Side-chain swaps in a minibinder against a four-helix bundle protein

A phenylalanine near the end of a helix marks the binding site on this target, a four-helix bundle protein. Beside it lie a loop carrying further aromatic residues, a leucine-rich stretch of the C-terminal helix and a lysine-rich N-terminal segment. The binder is a helical miniprotein of 64 residues.

Target sequence: MEKIMKIKSYKDLNIWKRSIVVVKDIYKITKNFPKEEIYGLTSQLRKSAVSIPSNIAEGFARFYNKEYRKFLFISLGSCAELSTQIIIALRLGYLESKEADRLLNKIDEISKMTMSLIKRLNILSND

Starting binder sequence: NKQELRRILIIILEQNPEAAELIKKAIESGNVDELKKEATKNVDPDLKEMIEEVFDAIKEAKAQ

A model of the two together, with the target as the first chain:
Amino acid sequence: MEKIMKIKSYKDLNIWKRSIVVVKDIYKITKNFPKEEIYGLTSQLRKSAVSIPSNIAEGFARFYNKEYRKFLFISLGSCAELSTQIIIALRLGYLESKEADRLLNKIDEISKMTMSLIKRLNILSND
Amino acid sequence: NKQELRRILIIILEQNPEAAELIKKAIESGNVDELKKEATKNVDPDLKEMIEEVFDAIKEAKAQ
């Protein structure tokens, strides 16, 4: 008698789960941005936010830890890009300070967790 | 099988840094059974199963 093995996926990673929440938050707050920003800052924020979990998931699907570290670094770059875009939105008056701080804190936590995972991936291979 | 073990290890590395350090010690030393007990203390059942699978793989590899 054989039990069905649990399938492990990027969806089991806390960095992925937290980044999905950030994507949802970004789509919510950008609904209230000025309409002239639809193809400007609104689009840029949403693209940067979606890139974070997308690269976490894509790297997890790769066979080699060297490739995964590469995709995790891309996710970190997107975190920095999104943080900068949130600060710009705050300075333009599109966001309240409390709302911007909440988002920046969430992104900072994802960045720290992602960097920690990058450092620990050396345990898995000679990469 | 090898890729599944790798995926399990990535999840452990991300969710429980203490267990990840004990796995590293087990790779570098011969104290696999003792480190396995320490790494599985006070962890939820899903994470415990994943950690035990990694330690069992380490023990098998050292026996070869």

All structures and outcomes are computed, not measured, with each effect judged by comparing predicted interfaces.

In the starting complex, binder helix 1 lies across target F60, helix 2 meets target R120 and I123, and helix 4 faces target K6 and K8. Swaps always refer to the binder. Each mutant is made from, and compared with, the working design, meaning the best design up to that point.

1. R6F+L9I+D46N. Binder R6 hydrogen-bonds to target N65 and the backbone of R62 and F63, binder L9 rests on target L124, and binder D46 forms a salt bridge with target K6. The mutant is predicted to impair binding and is set aside. The new F6 lies against target F63, Y64 and N65, while I9 only grazes target L124 and N46 has no lasting partner. The added packing probably fails to repay the lost polar bonds and leucine contact, although the swaps cannot be judged separately.

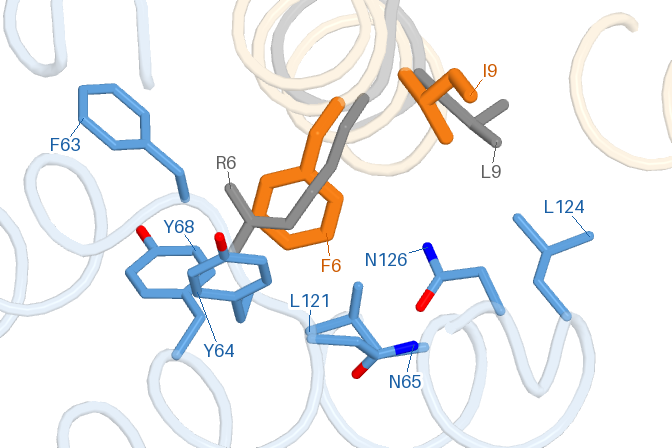
R6F and L9I near target F63, Y64, N65 and L124, with old side chains gray, new ones orange and target residues blue. Here and below, any dashes link polar atoms that lie close in one sampled model; the text goes by what most predictions agree on, which may be fewer bonds.

2. E14Y+P17D+K24M. Binder E14 hydrogen-bonds to the backbone of target N14 and I15 and lies against target L13, N14 and L117. In helix 2, P17 touches target R120 and K24 touches target I123. Computed binding goes down sharply, and the working design is unchanged. The mutant cannot be placed reliably on the target, so its contacts are unknown. Loss of E14 is a plausible cause, since a carboxylate accepts hydrogen bonds from backbone amides in a way that bulky tyrosine cannot readily copy.

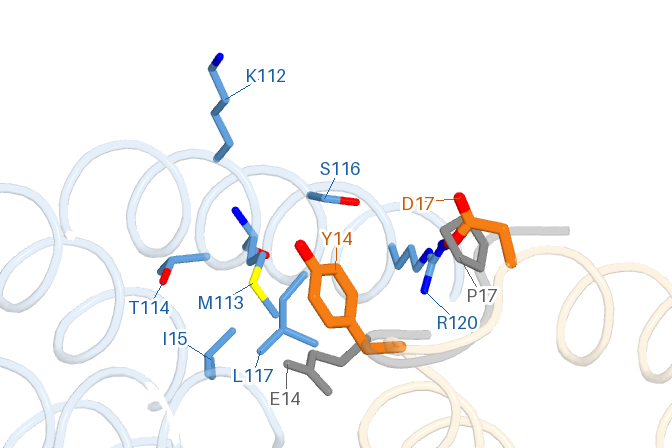
E14Y and P17D with target residues including I15, M113, L117 and R120.

3. E4K+E14V+E49L. Binder E4 brushes target K6 and K8, binder E14 holds the backbone of target N14 and I15, and binder E49 pairs with target K6. This combination is expected to reduce affinity greatly and is dropped. No dependable binding geometry emerges. A valine side chain cannot hydrogen-bond, which again suggests a need for E14, but the swaps also make the binder more positive near the target's lysines and may add repulsion.

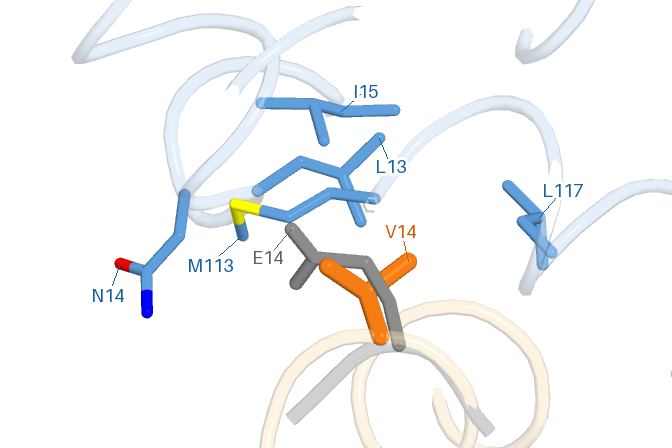
E14V among target L13, N14, I15, M113 and L117.

4. N16S+P17A+K24L. Binder N16, in the loop after helix 1, has no consistent contact with the target, while P17 leans on target R120 and K24 on target I123. The mutant ranks better and becomes the working design. L24 now covers target I123 and L124, S16 and A17 only skim target R120, and binder E14 gains packing against target I15. Leucine likely suits this aliphatic patch better than lysine does, though the swaps around the loop may share the credit.

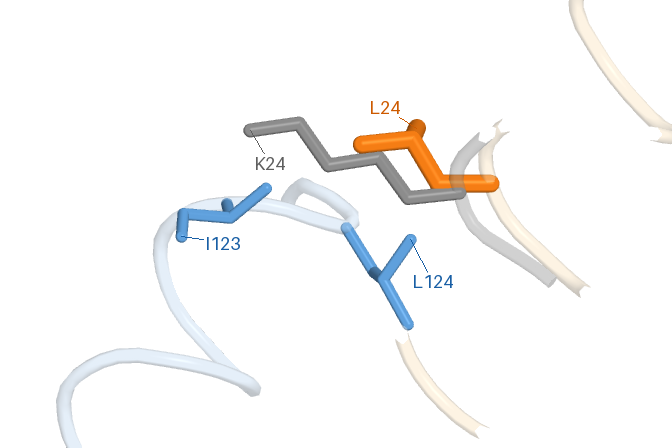
K24L beside target I123 and L124.

5. S16A. The binder's loop residue S16 makes only glancing contact with target R120. Removing its hydroxyl is predicted to be deleterious, so serine stays. A16 has no regular target partner, and binder E14 loses its packing against target I15. Serine may help shape the loop and thereby position the end of helix 1, an indirect role that the contacts suggest but do not establish.

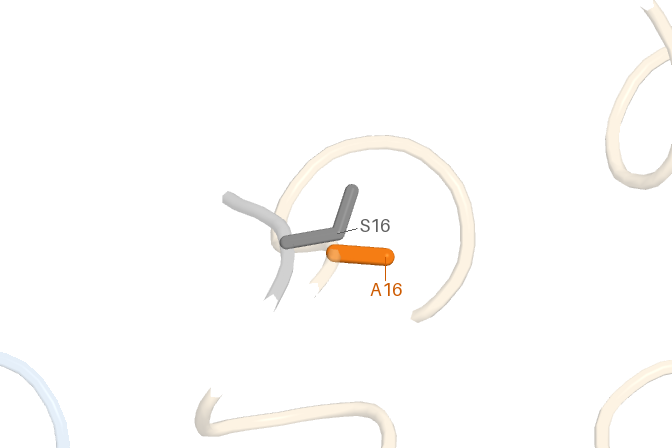
S16A in the binder loop, with no target residue near enough to be drawn.

6. E49F. In the working design, E49 of binder helix 4 forms its salt bridge with target K3. The swap is predicted to be neutral and is not adopted. F49 finds no stable contact on the target. The salt bridge appears to be worth little, as is common for ion pairs that compete with water at the edge of an interface.

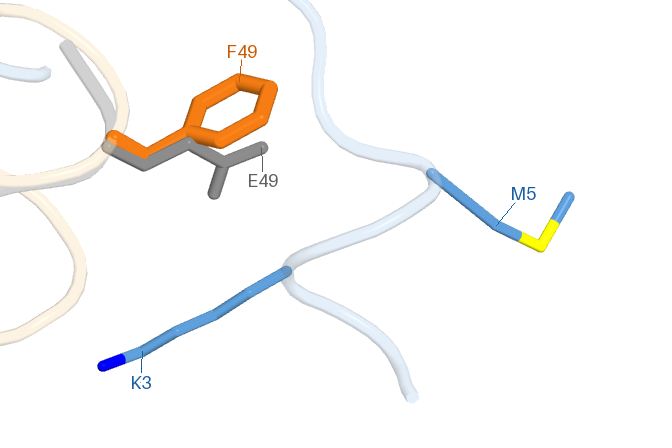
E49F near target K3 and M5.

7. E49R. This swap reverses the charge of the same binder glutamate, the partner of target K3. Computed binding stays about level, and E49 is retained. R49 does not settle against the target. Its flexible side chain can presumably turn away from the lysine, supporting the view that this position contributes little.

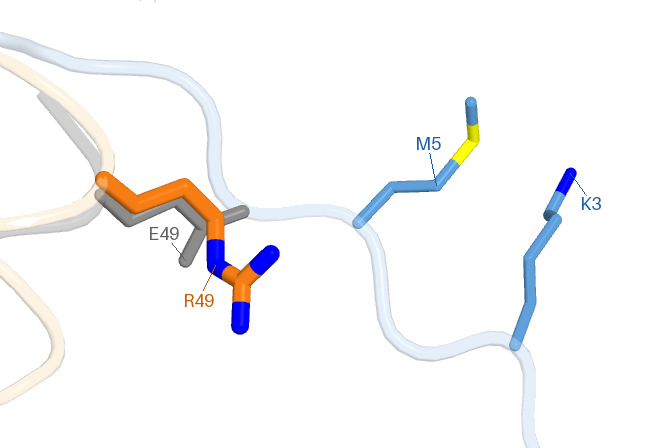
E49R alongside target K3 and M5.

8. I10E. Binder I10, in the middle of helix 1, sits against the rings of target F60 and Y68. The mutant ranks far worse, and isoleucine is kept. The prediction yields no trustworthy arrangement of the complex. With only one swap, the loss belongs to this position, and it probably reflects the cost of removing hydrophobic packing and pushing a charge into a nonpolar hollow.

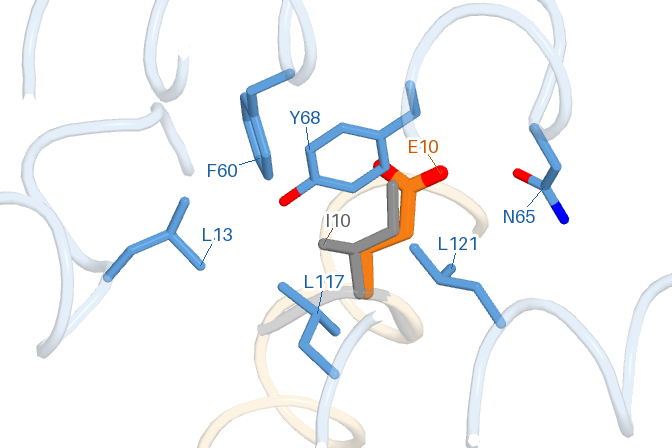
I10E surrounded by target residues including F60, Y68, L117 and L121.

9. R6K+A17E. Binder R6 here hydrogen-bonds to target N65 and the backbone of R62, while binder A17 just reaches target R120. Little change in affinity is expected, and neither swap is carried forward. The new K6 bonds to the backbone of target F63 instead, and E17 lies against target R120 and forms a salt bridge with it. Either both swaps matter little, or a gain at one offsets a loss at the other.

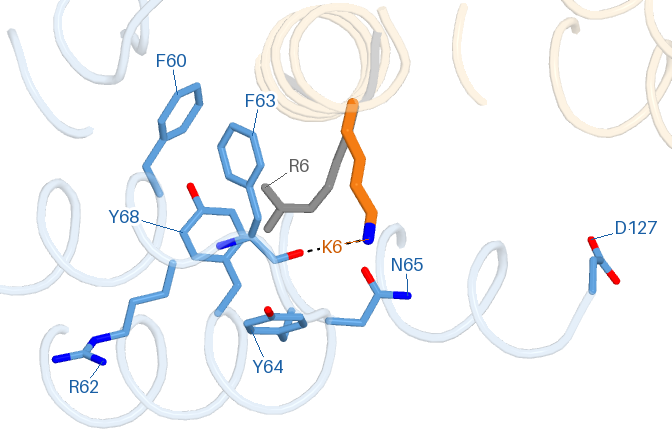
R6K near target residues including R62, F63, Y64 and N65.

10. L13R+E14R. Binder L13 nestles among target R120, L121 and L124, and its backbone hydrogen-bonds to R120. Binder E14 bonds to the backbone of target N14 and I15, packing against both and against target L13 and L117. The pair of swaps is predicted to impair binding severely and is discarded. The binder's position is too uncertain for new contacts to be read. The arginines probably sacrifice both leucine packing and the hydrogen-bond acceptor while bringing positive charge toward target R120, but their shares of the loss are unresolved.

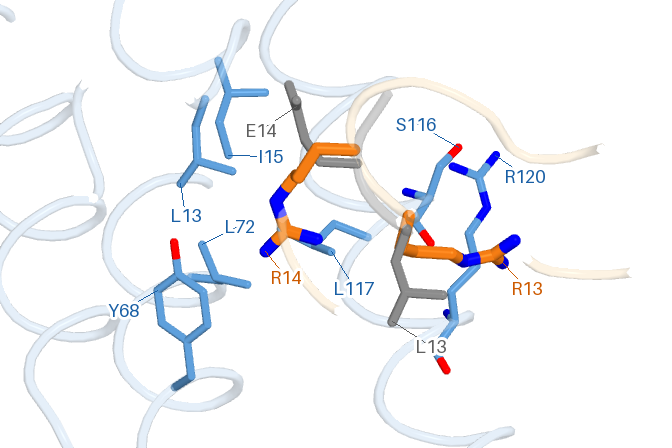
L13R and E14R, laid onto the earlier design's pose, near target L13, I15, Y68, L117 and R120.

11. A19L+E53S. Neither A19 in binder helix 2 nor E53 in helix 4 keeps a contact with the target. Computed binding goes down, so the working design stands. L19 remains without a target partner, S53 grazes target I4, and binder A20 comes to rest on target R120. These contacts do not explain the loss.

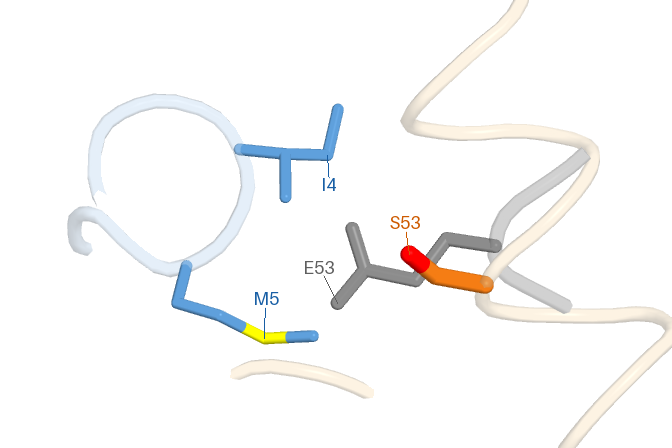
E53S near target I4 and M5.

12. I27T+E53L. Binder I27, in helix 2, makes no sustained contact with the target, and nor does binder E53. Together the swaps are expected to enhance affinity, and both enter the working design. L53 packs against target M5, while T27 stays out of contact. Binder A20 also meets target R120, but it does so in mutant 11 too. The hydrophobic pairing of leucine with methionine is therefore the likelier source of the gain, although an effect of T27 is not excluded.

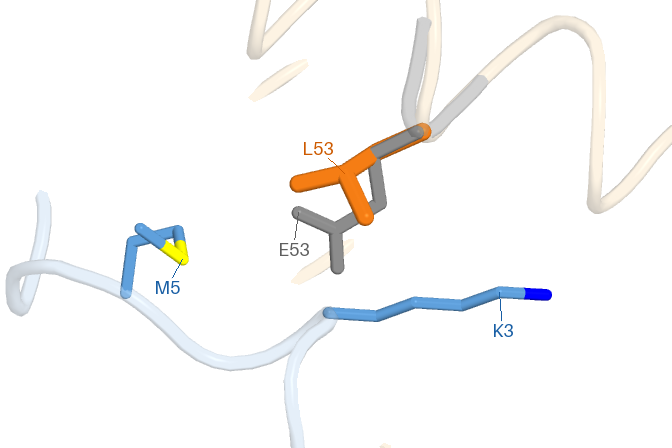
E53L beside target K3 and M5.

13. I11M. Binder I11, in helix 1, fits against target K8, D12 and F60. The mutant ranks worse and is not kept. M11 still touches target K8 and D12 but trades F60 for target L13. Nearby, binder E14 loses its packing with target I15, and binder Q15 loses its hydrogen bond to the backbone of target D12. The compact, branched isoleucine seems to seat this end of the helix better than the longer, more flexible methionine.

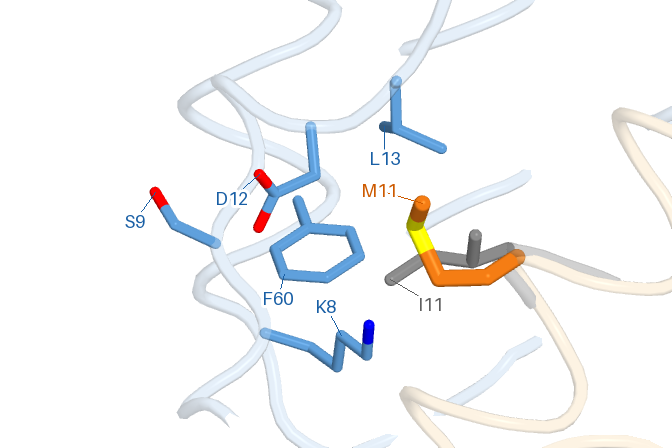
I11M among target K8, S9, D12, L13 and F60.

14. A20F. The small binder residue A20, in helix 2, touches target R120. Phenylalanine is predicted to improve binding and joins the working design. Its ring extends over target R120, I123 and L124, and binder R6 gains packing against target N65. The larger side chain probably fills space that alanine leaves open, covering the aliphatic patch along with the nonpolar stem of the target arginine.

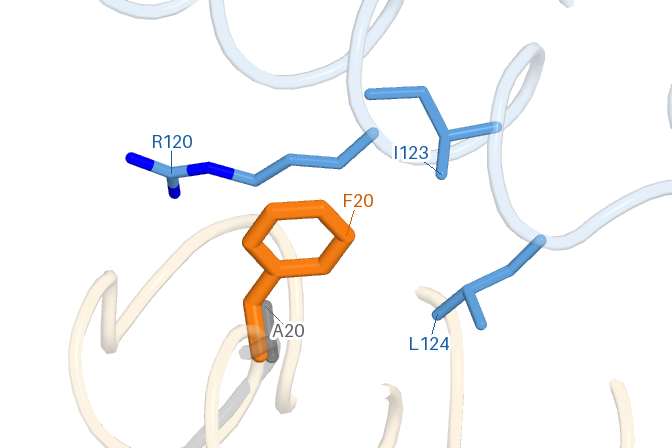
A20F facing target R120, I123 and L124.

15. Q3I+F20A+E49K. Binder Q3 lies against target F63 and hydrogen-bonds to its backbone, binder F20 spans target R120, I123 and L124, and binder E49 now rests on target M5. The combination is predicted to be deleterious and is rejected. I3 scarcely reaches target F63, A20 keeps only target R120, and K49 still touches target M5. Binder R6 also loses its bond to the backbone of target R62, and binder I10 loses a contact with target L117. Undoing A20F could account for the decline, with the loss of Q3 possibly adding to it.

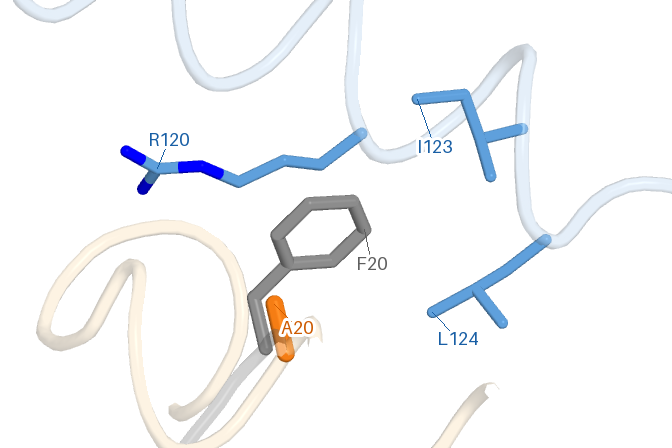
F20A opposite target R120, I123 and L124.

16. Q3E+R6K. Binder Q3 packs with target F63 and bonds to its backbone. Binder R6 bonds to the backbone of target R62 and F63 and to N65, against which it also lies. This mutant is expected to reduce affinity, so both residues stay as they are. The binder's E3 shifts to target Y64 and its K6 rests on target F63, with the hydrogen bonds gone. Their loss is the likely cause, since R6K is tolerated in mutant 9, where Q3 is present and lysine still bonds to the backbone, though that mutant also carries A17E.

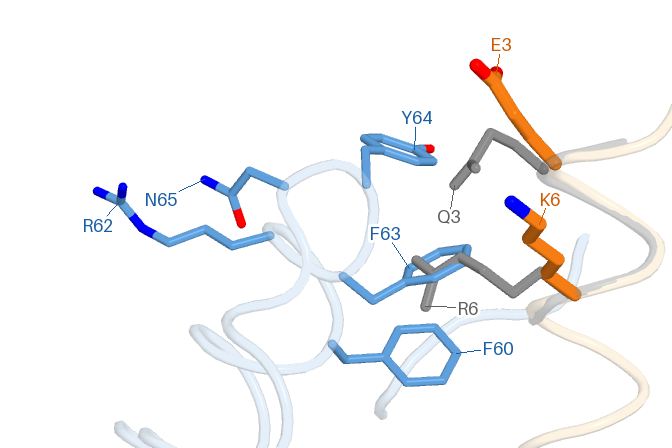
Q3E and R6K along target F60, R62, F63, Y64 and N65.

17. L24Y. Binder L24 lies over target I123 and L124. The mutant ranks about the same, and leucine remains. Y24 touches the same target residues, which suggests that this surface is open enough to accept an aromatic ring but offers nothing extra for its bulk or hydroxyl.

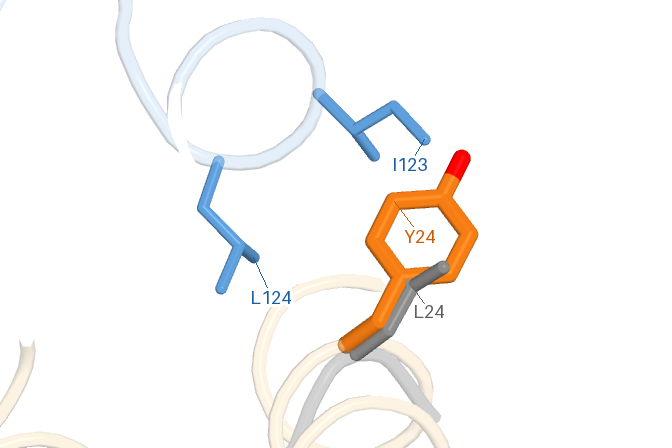
L24Y next to target I123 and L124.

The best design overall is mutant 14, which carries N16S+P17A+A20F+K24L+I27T+E53L. It ranks far better than the starting binder, and its interface is predicted with confidence.

Final binder sequence: NKQELRRILIIILEQSAEAFELILKATESGNVDELKKEATKNVDPDLKEMIELVFDAIKEAKAQ

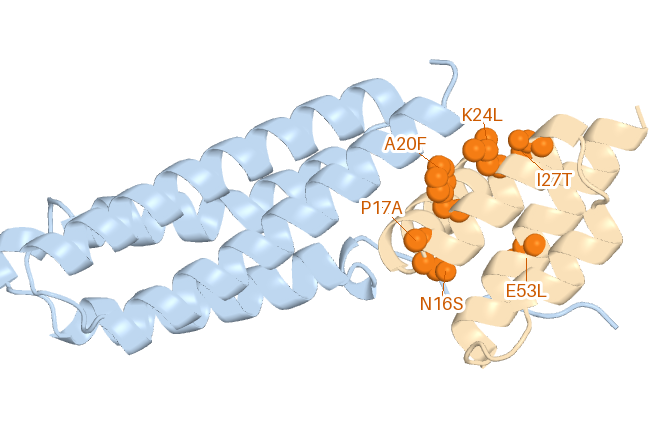
The whole final complex, with the target pale blue, the binder pale orange and side chains that differ from the start as orange spheres.

The predictions favor a binder whose first helix carries the core of the interface. That means branched hydrophobic residues I10 and I11 around target F60, leucine at binder position 13 against target R120, L121 and L124, and glutamate at position 14 to engage the backbone of target N14 and I15. The case for positions 13 and 14 rests on combined swaps, but every mutant lacking E14 ranks far worse. At the start of the helix, hydrogen-bond donors such as Q3 and R6 appear to suit the backbone of target R62 and F63.

Around this core, the predictions favor added nonpolar cover: phenylalanine at binder position 20 and leucine or tyrosine at 24 over target I123 and L124, and probably leucine at 53 against target M5. Serine is preferred to alanine at binder position 16, whereas position 49 tolerates either charge or an aromatic ring. The predictions argue against a negative charge at position 10, methionine at 11, a pair of arginines at 13 and 14, and swaps that give up hydrogen bonds to the target backbone in exchange for packing alone.